The antibody Fv in this study covered a patch of β-strands and adjoining loops on a NirD/YgiW/YdeI family stress tolerance protein from Rahnella. The patch combined isoleucine, tyrosine and tryptophan side chains with basic residues and a small serine-threonine-glycine turn.

Target sequence: MVKKSALLIMLFPMFALANHSHTREVTVAQAKTLRDDARVMLTGKIISYAGDDDRYWFQDSTGKIRIDVDDDDDDDERRLIGKTVHIIGDVDKDDGRVEIDVDHVVVGN

Starting Fv: VH: QVQLQHSGGGLEQPGGSLRISCAASGFIFSEYTMSWVRQAPGKGLQWVSTIYGDGSTTHYADSVRGRFTVSRDTSKNMVYLQMNSLRVEDTALYYCVKEDVINEFWGQGTLVTVSS VL: DIQMTQSPATLSVSPGETVTLSCRASQSVEGLLAWYRHKAGQAPMILVSGASLRASGAPARFSGSGYGTEFTLTITSLQSEDFAVYYCLQSEDDVDTFGQGTKVEVK

The two are predicted to dock like this:
């Protein structure tokens, strides 16, 4: 089942182990408070396109934030809308707006 | 199976207070945004309030901001709406909603009546 | 404040027809638009989220389209349960806003 419930529990042990690797998982709300270029990892859902290609609205339990996914693999043809994902990228603050410049996406369930 | 069980509705006077509740089961409660939506008699749907999964963020419709407070208790899997300074126009059927991008689950609603 | 305007206000149609409902936002909401069916005596049911993502419980005859300010819901081959009120909802800002509804009724 691509739905949320069973697989989310199995993914969280990996999060506990990552606490020793200098990787920090943050929420959308926390990411908005970080400085420009901060390196972050988030878990949430991609809920719609957000303007240009490869830009999306990403939502978790704390809010929503625009993400820019640098994915040059057109042959992947993965549709990210509606997927639960783990993203890794950098906070991008520009003129009062906060986004995540994503360079790594893992589709989870 | 997602279940949302309402309680706490009833009759109040203008200026009074009432707390309505929603008991959630069948999902990992703390991972999901919960909302309140209402429908006054003969009217359309109106969003009232949203509370995000960790409780850190709340949002309110202008018509209730400052009077209503949404909260959640993760240990009891409960969502609450504390309604203060009630007005006749707050009379409505109040729905608790589990939000998700692809799916939403709605409770059956609880009726709040505000009249002299 | 973002205002959502649905049209038509009421639509009288026969079972089996294909209909298109419209929702307009006063400013861009990008793709942050959902559609709901609300039958009397039942809780509302989400049909579409993200403007075009059909909810998993929604029948395949429902499809959504649009981006920015103009959105449509298409219902092919109307069934008896589709005679109901339909709402759009924007969630681009911190306050969610329903449109006023379109009533679809039997002719």
């Amino acid at each position: 089942m691509v739905k949320k419930s069973a697989l989310l529990i199995m993914l969280f042990p990996m999060f506990a182990l990552a606490n020793h690797s200098h990787t920090r998982e943050v929420t959308v709300a926390q990411a908005k408070t970080l400085r420009d270029d901060a390196r972050v990892m988030l878990t949430g859902k991609i809920i719609s396109y957000a303007g240009d290609d490869d830009r999306y609205w990403f939502q978790d339990s704390t809010g929503k934030i625009r993400i820019d996914v640098d994915d040059d693999d057109d042959d992947d043809e993965r549709r990210l809308i509606g997927k639960t994902v783990h993203i890794i990228g950098d906070v991008d603050k520009d003129d009062g707006r906060v986004e995540i410049d994503v360079d790594h996406v893992v589709v989870g369930n | 199976q997602v279940q949302l069980q309402h309680s706490g509705g009833g009759l109040e006077q203008p200026g009074g207070s009432l707390r309505i509740s929603c008991a959630a089961s069948g999902f990992i409660f703390s991972e999901y945004t919960m909302s309140w939506v209402r429908q006054a008699p003969g009217k359309g749907l109106q969003w009232v309030s949203t509370i995000y999964g960790d409780g850190s963020t709340t949002h309110y419709a202008d018509s209730v901001r400052g009077r209503f407070t949404v909260s959640r208790d993760t240990s009891k899997n409960m969502v609450y709406l504390q309604m203060n300074s009630l007005r006749v126009e707050d009379t409505a059927l109040y729905y608790c909603v589990k939000e998700d991008v692809i799916n939403e689950f709605w409770g059956q609603g609880t009726l709040v009546t505000v009249s002299s | 404040d973002i205002q959502m305007t649905q049209s038509p206000a009421t639509l009288s149609v026969s079972p089996g027809e294909t209909v298109t409902l419209s929702c307009r936002a006063s400013q861009s909401v990008e793709g942050l638009l959902a559609w709901y069916r609300h039958k009397a005596g039942q809780a509302p049911m989400i049909l579409v989220s993200g403007a075009s993502l059909r909810a998993s419980g929604a029948p395949a005859r429902f499809s959504g389209s649009g981006y920015g300010t103009e959105f449509t819901l298409t219902i092919t081959s109307l069934q008896s349960e589709d005679f109901a009120v339909y709402y759009c909802l924007q969630s681009e800002d911190d306050v969610d806003t329903f449109g006023q509804g379109t009533k679809v009724e039997v002719k």

Nothing was measured experimentally: all structures and effects on binding were computed. Numbering runs sequentially along each chain, without an antibody numbering scheme. Antibody residues are marked heavy-chain or light-chain, and unmarked residues belong to the target.

At the outset, the heavy chain met the Ser61–Gly63 turn, Lys45 and Ile47. The light chain lay across Ile47, Trp57 and Lys64, reaching Arg66, Ile81 and the Tyr49–Gly51 stretch. Each mutant was compared with the template, meaning the best design up to that point.

## Mutant 1

The light-chain mutation p.Leu53Ile altered a CDR-L2 leucine that rested against Ile81. It was predicted to be deleterious and was dropped. The mutant could not be placed confidently on the target. Isoleucine branches closer to the backbone than leucine, which may have mattered in this template, but no contacts were available to show it.

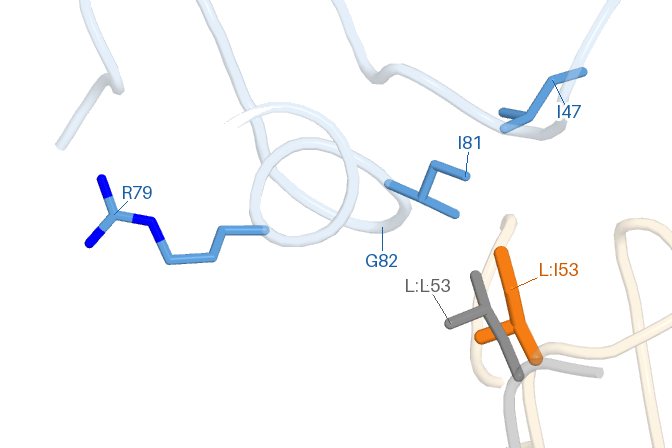
Light-chain p.Leu53Ile near Ile47, Ile81 and Gly82, with the old side chain in gray, the new one in orange and target residues in blue. The close-ups each come from a single predicted structure, whose polar contacts are dashed; a bond that most other predictions lack is treated as absent in the text.

## Mutant 2

Heavy-chain p.Ile102Val + light-chain p.Gly50Asp changed a CDR-H3 residue with no lasting target contact and a CDR-L2 glycine that grazed Ile47 and Ser48. The pair was predicted to be strongly deleterious. No reliable binding mode emerged. A carboxylate beside Ile47 could be costly to strip of water, although the two mutations were not separated.

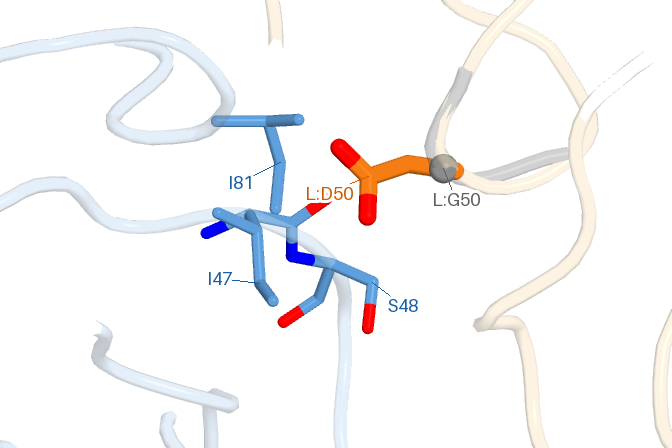
Light-chain p.Gly50Asp, overlaid on the template's pose, with Ile47, Ser48 and Ile81.

## Mutant 3

In heavy-chain p.Ile102Leu + light-chain p.Gly31Ala, the same isoleucine was replaced along with a CDR-L1 glycine that brushed Ser48 and Tyr49. The predicted effect was deleterious, and the position of the Fv became uncertain. Even a methyl group can crowd a site occupied by glycine, but the leucine could also have been responsible.

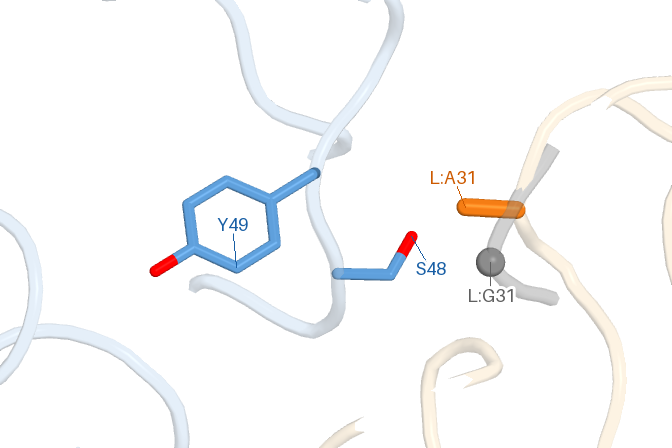
Light-chain p.Gly31Ala beside Ser48 and Tyr49.

## Mutant 4

Heavy-chain p.Tyr32Asn + p.Gly53Arg replaced a CDR-H1 tyrosine that made no regular contact and a CDR-H2 glycine whose backbone was hydrogen-bonded to that of Ser61. Together they were predicted to be deleterious. The complex was not modelled with confidence. Arginine may have hindered the close approach of the two backbones, or losing the tyrosine may have unsettled its own loop.

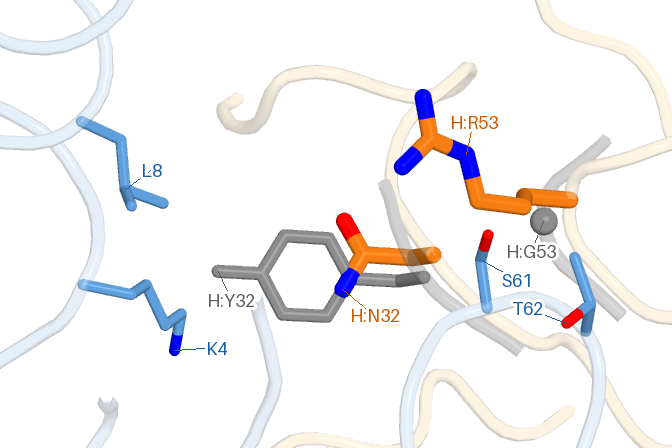
Heavy-chain p.Tyr32Asn + p.Gly53Arg, overlaid on the template's pose, with Lys4, Leu8, Ser61 and Thr62.

## Mutant 5

Light-chain p.Gly31Asp + p.Ser91Arg involved the glycine near Ser48 and Tyr49 and a CDR-L3 serine whose backbone formed a hydrogen bond with Lys64. A strongly deleterious effect was predicted, with no trustworthy arrangement of the partners. Both mutations put larger, charged groups in place of small residues, so either might have disturbed the fit.

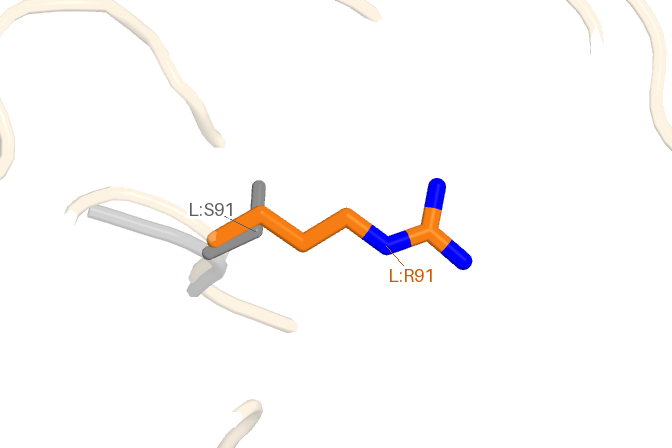
Light-chain p.Ser91Arg, overlaid on the template's pose, with no target residue near enough to be drawn.

## Mutant 6

Light-chain p.Ser56Ala removed a hydroxyl from a CDR-L2 residue that did not consistently reach the target. This was predicted to be deleterious and left the binding mode unresolved. The interface contacts offered no explanation.

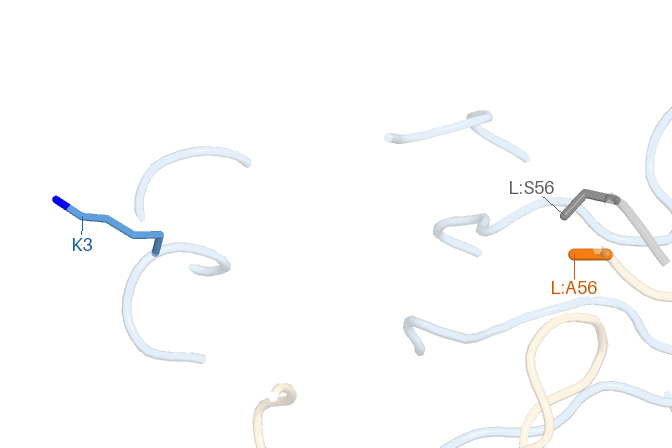
Light-chain p.Ser56Ala with Lys3.

## Mutant 7

With light-chain p.Leu53Tyr, an aromatic ring took the place of the leucine against Ile81. The mutation was predicted to be strongly deleterious. No dependable complex was obtained, possibly because the long, rigid side chain did not fit where leucine had.

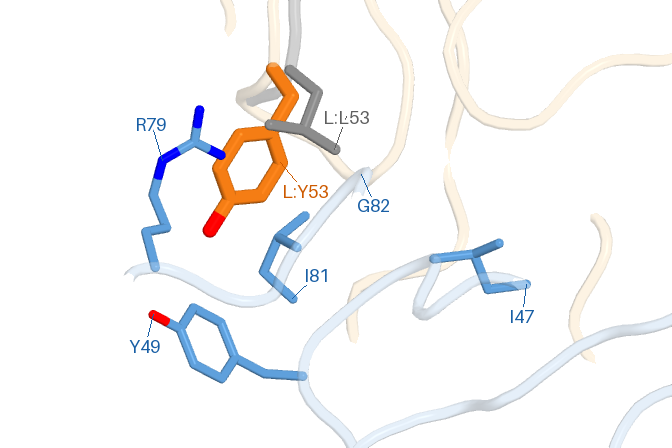
Light-chain p.Leu53Tyr, overlaid on the template's pose, among Ile47, Tyr49, Arg79 and Ile81.

## Mutant 8

Heavy-chain p.Val101His + p.Phe105Arg changed two CDR-H3 residues: the valine leaned on Lys45 and Ile47, while the phenylalanine had no stable target partner. The combination was predicted to be deleterious, and its placement was doubtful. A polar imidazole might suit that greasy spot less well than valine, though the arginine could have altered the loop instead.

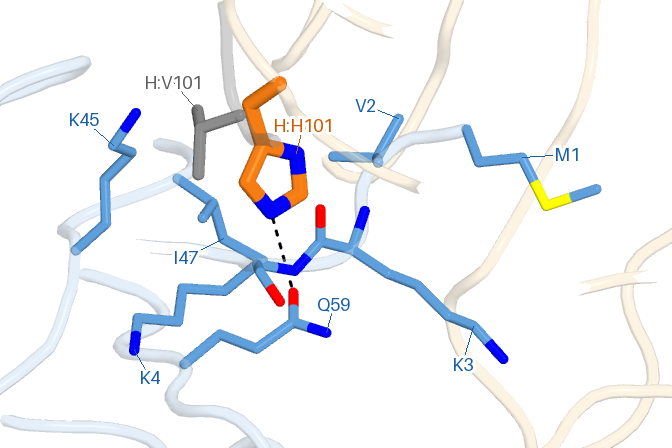
Heavy-chain p.Val101His near Lys45, Ile47 and Gln59.

## Mutant 9

Heavy-chain p.Gly53Ala + light-chain p.Leu53Asn affected the glycine bonded to Ser61 and the leucine touching Ile81. These too were edits at existing contacts, and they were predicted to be deleterious. The Fv found no well-defined position. An amide is a poor partner for isoleucine, and alanine restricts the backbone more than glycine, so either could have contributed. The starting design remained the template.

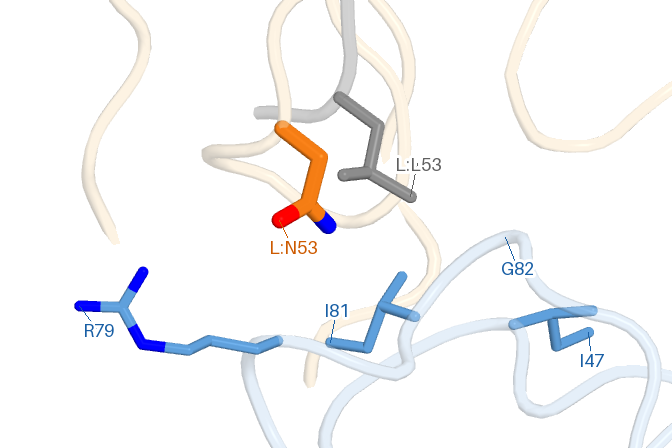
Light-chain p.Leu53Asn near Ile47, Ile81 and Gly82.

## Mutant 10

Light-chain p.Glu92Tyr replaced a CDR-L3 glutamate that only skimmed Lys64. It was predicted to be beneficial, and this mutant became the template. The tyrosine lay against Trp57, and the Fv shifted on the target. Heavy-chain Thr33 and light-chain Tyr67 gained hydrogen bonds to the backbones of Thr62 and Tyr49, respectively, while light-chain Glu30 stopped packing against Trp57. An aromatic ring probably used the exposed indole better than a marginally engaged carboxylate could.

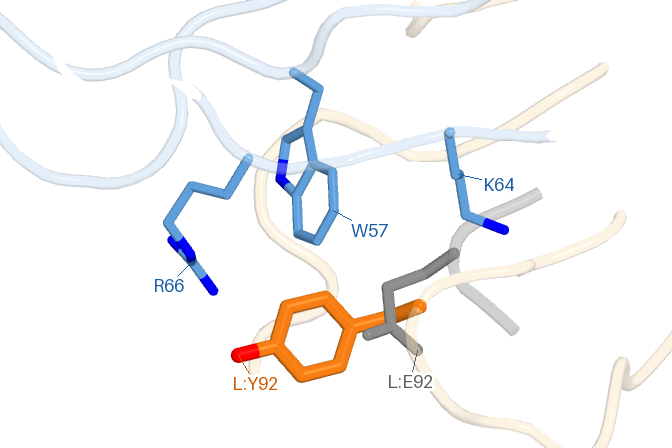
Light-chain p.Glu92Tyr with Trp57, Lys64 and Arg66.

## Mutant 11

Light-chain p.Gly31Tyr placed a ring at the glycine that lightly touched Ser48 and Tyr49. The prediction was strongly deleterious, and the mutation was discarded. No convincing binding mode remained. Alanine and aspartate had also appeared here in unfavorable pairs, suggesting that the position had little room for a side chain or needed glycine's flexibility.

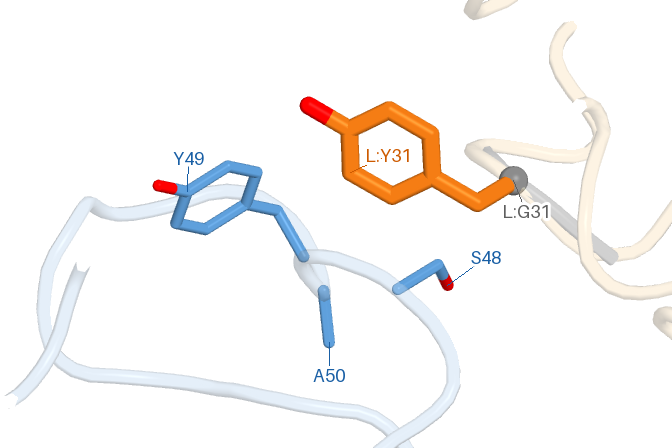
Light-chain p.Gly31Tyr, overlaid on the template's pose, beside Ser48, Tyr49 and Ala50.

## Mutant 12

Heavy-chain p.Ile102Arg + light-chain p.Asp96Tyr changed an isoleucine that by now rested on Lys45 and a CDR-L3 aspartate without a persistent contact. The pair was predicted to be beneficial, and both mutations were carried forward. The arginine lay against Gly82, and the tyrosine just reached Lys64.

The Fv moved again. Heavy-chain residues 31–33 gave up contacts with Ser61, whereas heavy-chain Gly53 recovered its backbone bond to that residue and heavy-chain Tyr52 settled on Thr62 and Gly63. This reseating on the turn may have mattered more than either new side-chain contact.

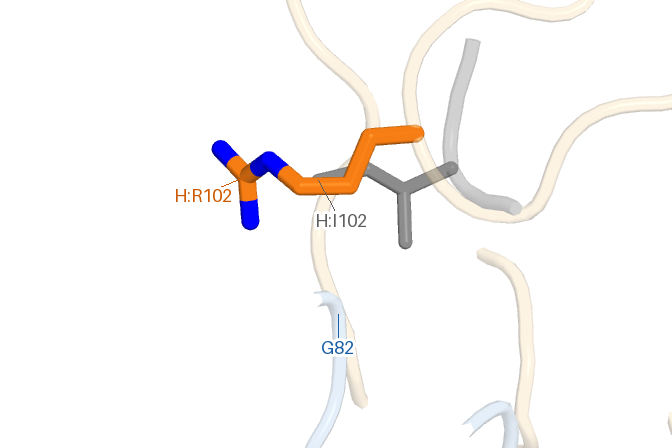
Heavy-chain p.Ile102Arg with Gly82, the previous Fv being overlaid on the mutant's pose.

## Mutant 13

Heavy-chain p.Glu31Lys + p.Arg102Ile reversed the charge of a CDR-H1 residue at the fringe of Ser61 and restored isoleucine in place of the arginine against Gly82. The result was predicted to be deleterious, so the template stood. The lysine's backbone hydrogen-bonded to Ser61, but the isoleucine had no regular partner. Packing was also lost between heavy-chain Val101 and Gly82, light-chain Leu53 and Ile81, and light-chain Tyr67 and Gly51, suggesting that this side of the interface had loosened.

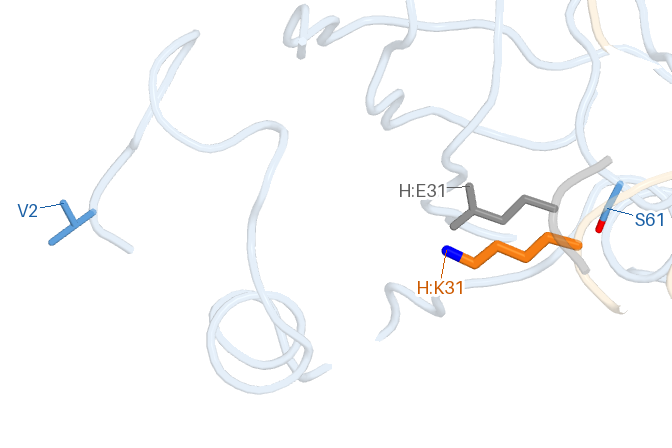
Heavy-chain p.Glu31Lys with Val2 and Ser61.

## Mutant 14

Heavy-chain p.Tyr52His put a smaller ring at the CDR-H2 position covering Thr62 and Gly63. The exchange was predicted to be neutral and was not adopted. Histidine kept the Thr62 contact but not the one with Gly63, so a ring against the threonine seemed to supply most of what this position offered.

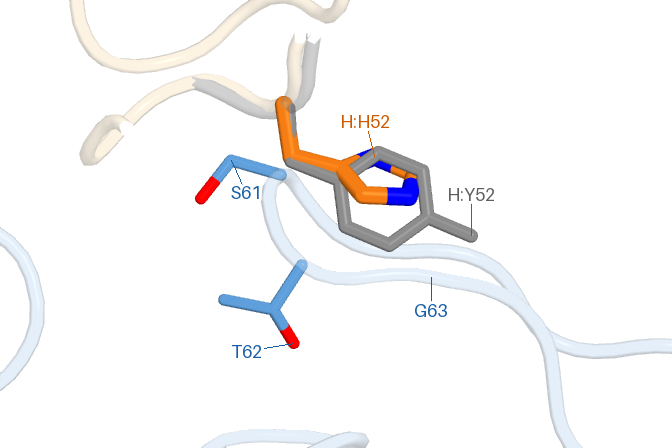
Heavy-chain p.Tyr52His beside Ser61, Thr62 and Gly63, the previous Fv being overlaid on the mutant's pose.

## Mutant 15

Heavy-chain p.Thr57Asn + light-chain p.Leu53Ile combined a mutation at a CDR-H2 threonine lacking a steady partner with another at the leucine against Ile81. A beneficial effect was predicted, and the pair entered the template. The asparagine formed a hydrogen bond to the backbone of Thr62, the isoleucine maintained the Ile81 contact, and heavy-chain Arg102 no longer rested on Gly82.

The longer reach of the amide was a plausible source of the gain, but it was not tested alone. The same isoleucine had been unfavorable in the starting design, so its effect may have depended on the surrounding residues and the position of the Fv.

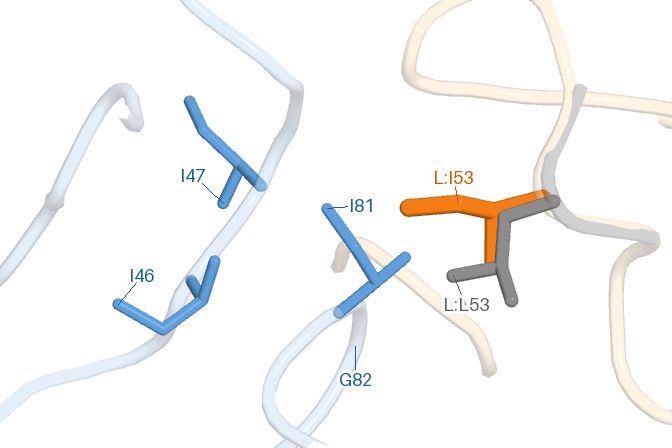
Light-chain p.Leu53Ile among Ile46, Ile47, Ile81 and Gly82.

## Mutant 16

Heavy-chain p.Val101Phe + light-chain p.Glu30Val replaced the valine nestled against Lys45, Ile47 and Gly82, and the CDR-L1 glutamate that paired with Arg66 while packing and hydrogen-bonding with Trp57. The double mutant was predicted to be strongly deleterious and was set aside. It could not be positioned reliably. Valine cannot reproduce the salt bridge or side-chain hydrogen bond, and phenylalanine may have overfilled its site, but their shares of the loss were unknown.

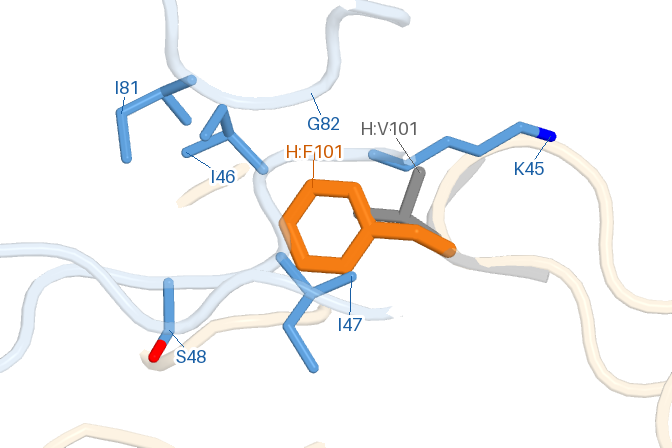
Heavy-chain p.Val101Phe, overlaid on the template's pose, near Lys45, Ile47, Ile81 and Gly82.

## Mutant 17

Heavy-chain p.Glu31Lys, this time alone, changed the glutamate that made glancing contact with Ser61. It was predicted to be neutral, and the template was retained. Lysine touched Ser61 just as lightly, while heavy-chain Tyr52 lost its contact with that serine. Charge apparently mattered little here. This pointed to the removal of heavy-chain Arg102 as the likelier problem in mutant 13, although the templates differed.

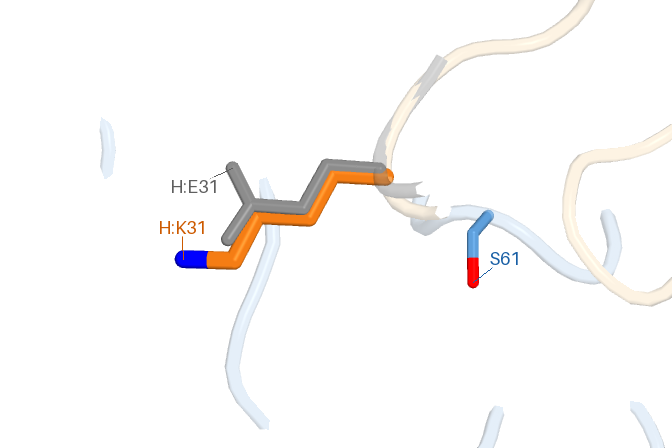
Heavy-chain p.Glu31Lys beside Ser61.

## The resulting Fv

The best design overall was mutant 15, carrying heavy-chain p.Thr57Asn + p.Ile102Arg and light-chain p.Leu53Ile + p.Glu92Tyr + p.Asp96Tyr. It was predicted to bind far better than the starting Fv, with a confidently modelled interface.

Final Fv: VH: QVQLQHSGGGLEQPGGSLRISCAASGFIFSEYTMSWVRQAPGKGLQWVSTIYGDGSNTHYADSVRGRFTVSRDTSKNMVYLQMNSLRVEDTALYYCVKEDVRNEFWGQGTLVTVSS VL: DIQMTQSPATLSVSPGETVTLSCRASQSVEGLLAWYRHKAGQAPMILVSGASIRASGAPARFSGSGYGTEFTLTITSLQSEDFAVYYCLQSYDDVYTFGQGTKVEVK

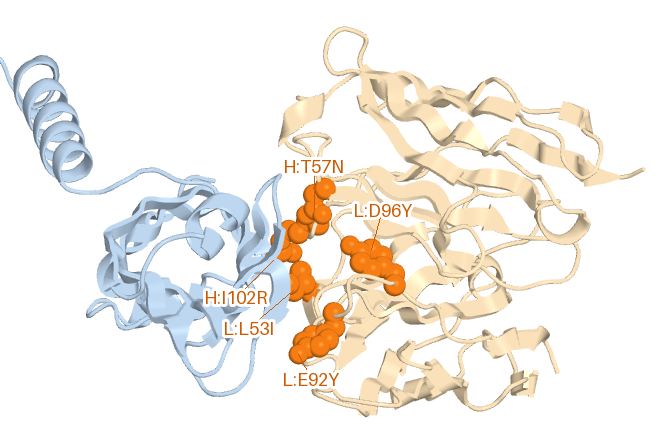
The whole final complex, with the target in pale blue, the Fv in pale orange and side chains that differ from the start as orange spheres.

## What the target asked of a binder

Around Trp57 and Arg66, the predictions favored an aromatic residue together with an acid. Light-chain Tyr92, the only mutation beneficial on its own, lay against the indole and in the final model also hydrogen-bonded to Arg66. Light-chain Glu30 engaged both residues. Nearby, Lys64 met light-chain Leu32 and the backbone of light-chain Ser91, while the framework residue light-chain Tyr67 covered Ala50 and Gly51.

At the Ser61–Gly63 turn, the favored design recognized backbone groups through heavy-chain Gly53 and Asn57. Heavy-chain Asp54 and a ring at heavy-chain position 52, where tyrosine and histidine served about equally, lay against Thr62. Ile47 and Ile81 were matched by modest aliphatic side chains: heavy-chain Val101 and light-chain Leu32 for the former, and light-chain Ile53 for the latter. Heavy-chain Asp100 formed a salt bridge with Lys45. Arginine appeared preferable to isoleucine at heavy-chain position 102, though its final contacts did not show why.

The predictions argued most directly against tyrosine at light-chain positions 31 and 53. With less certainty, because the mutations came in pairs, they discouraged replacing light-chain Gly50, Glu30 or Ser91, and heavy-chain Gly53 or Val101. Overall, they favored keeping small residues where the partners lay close and adding aromatic or hydrogen-bonding groups where an existing side chain scarcely reached the target.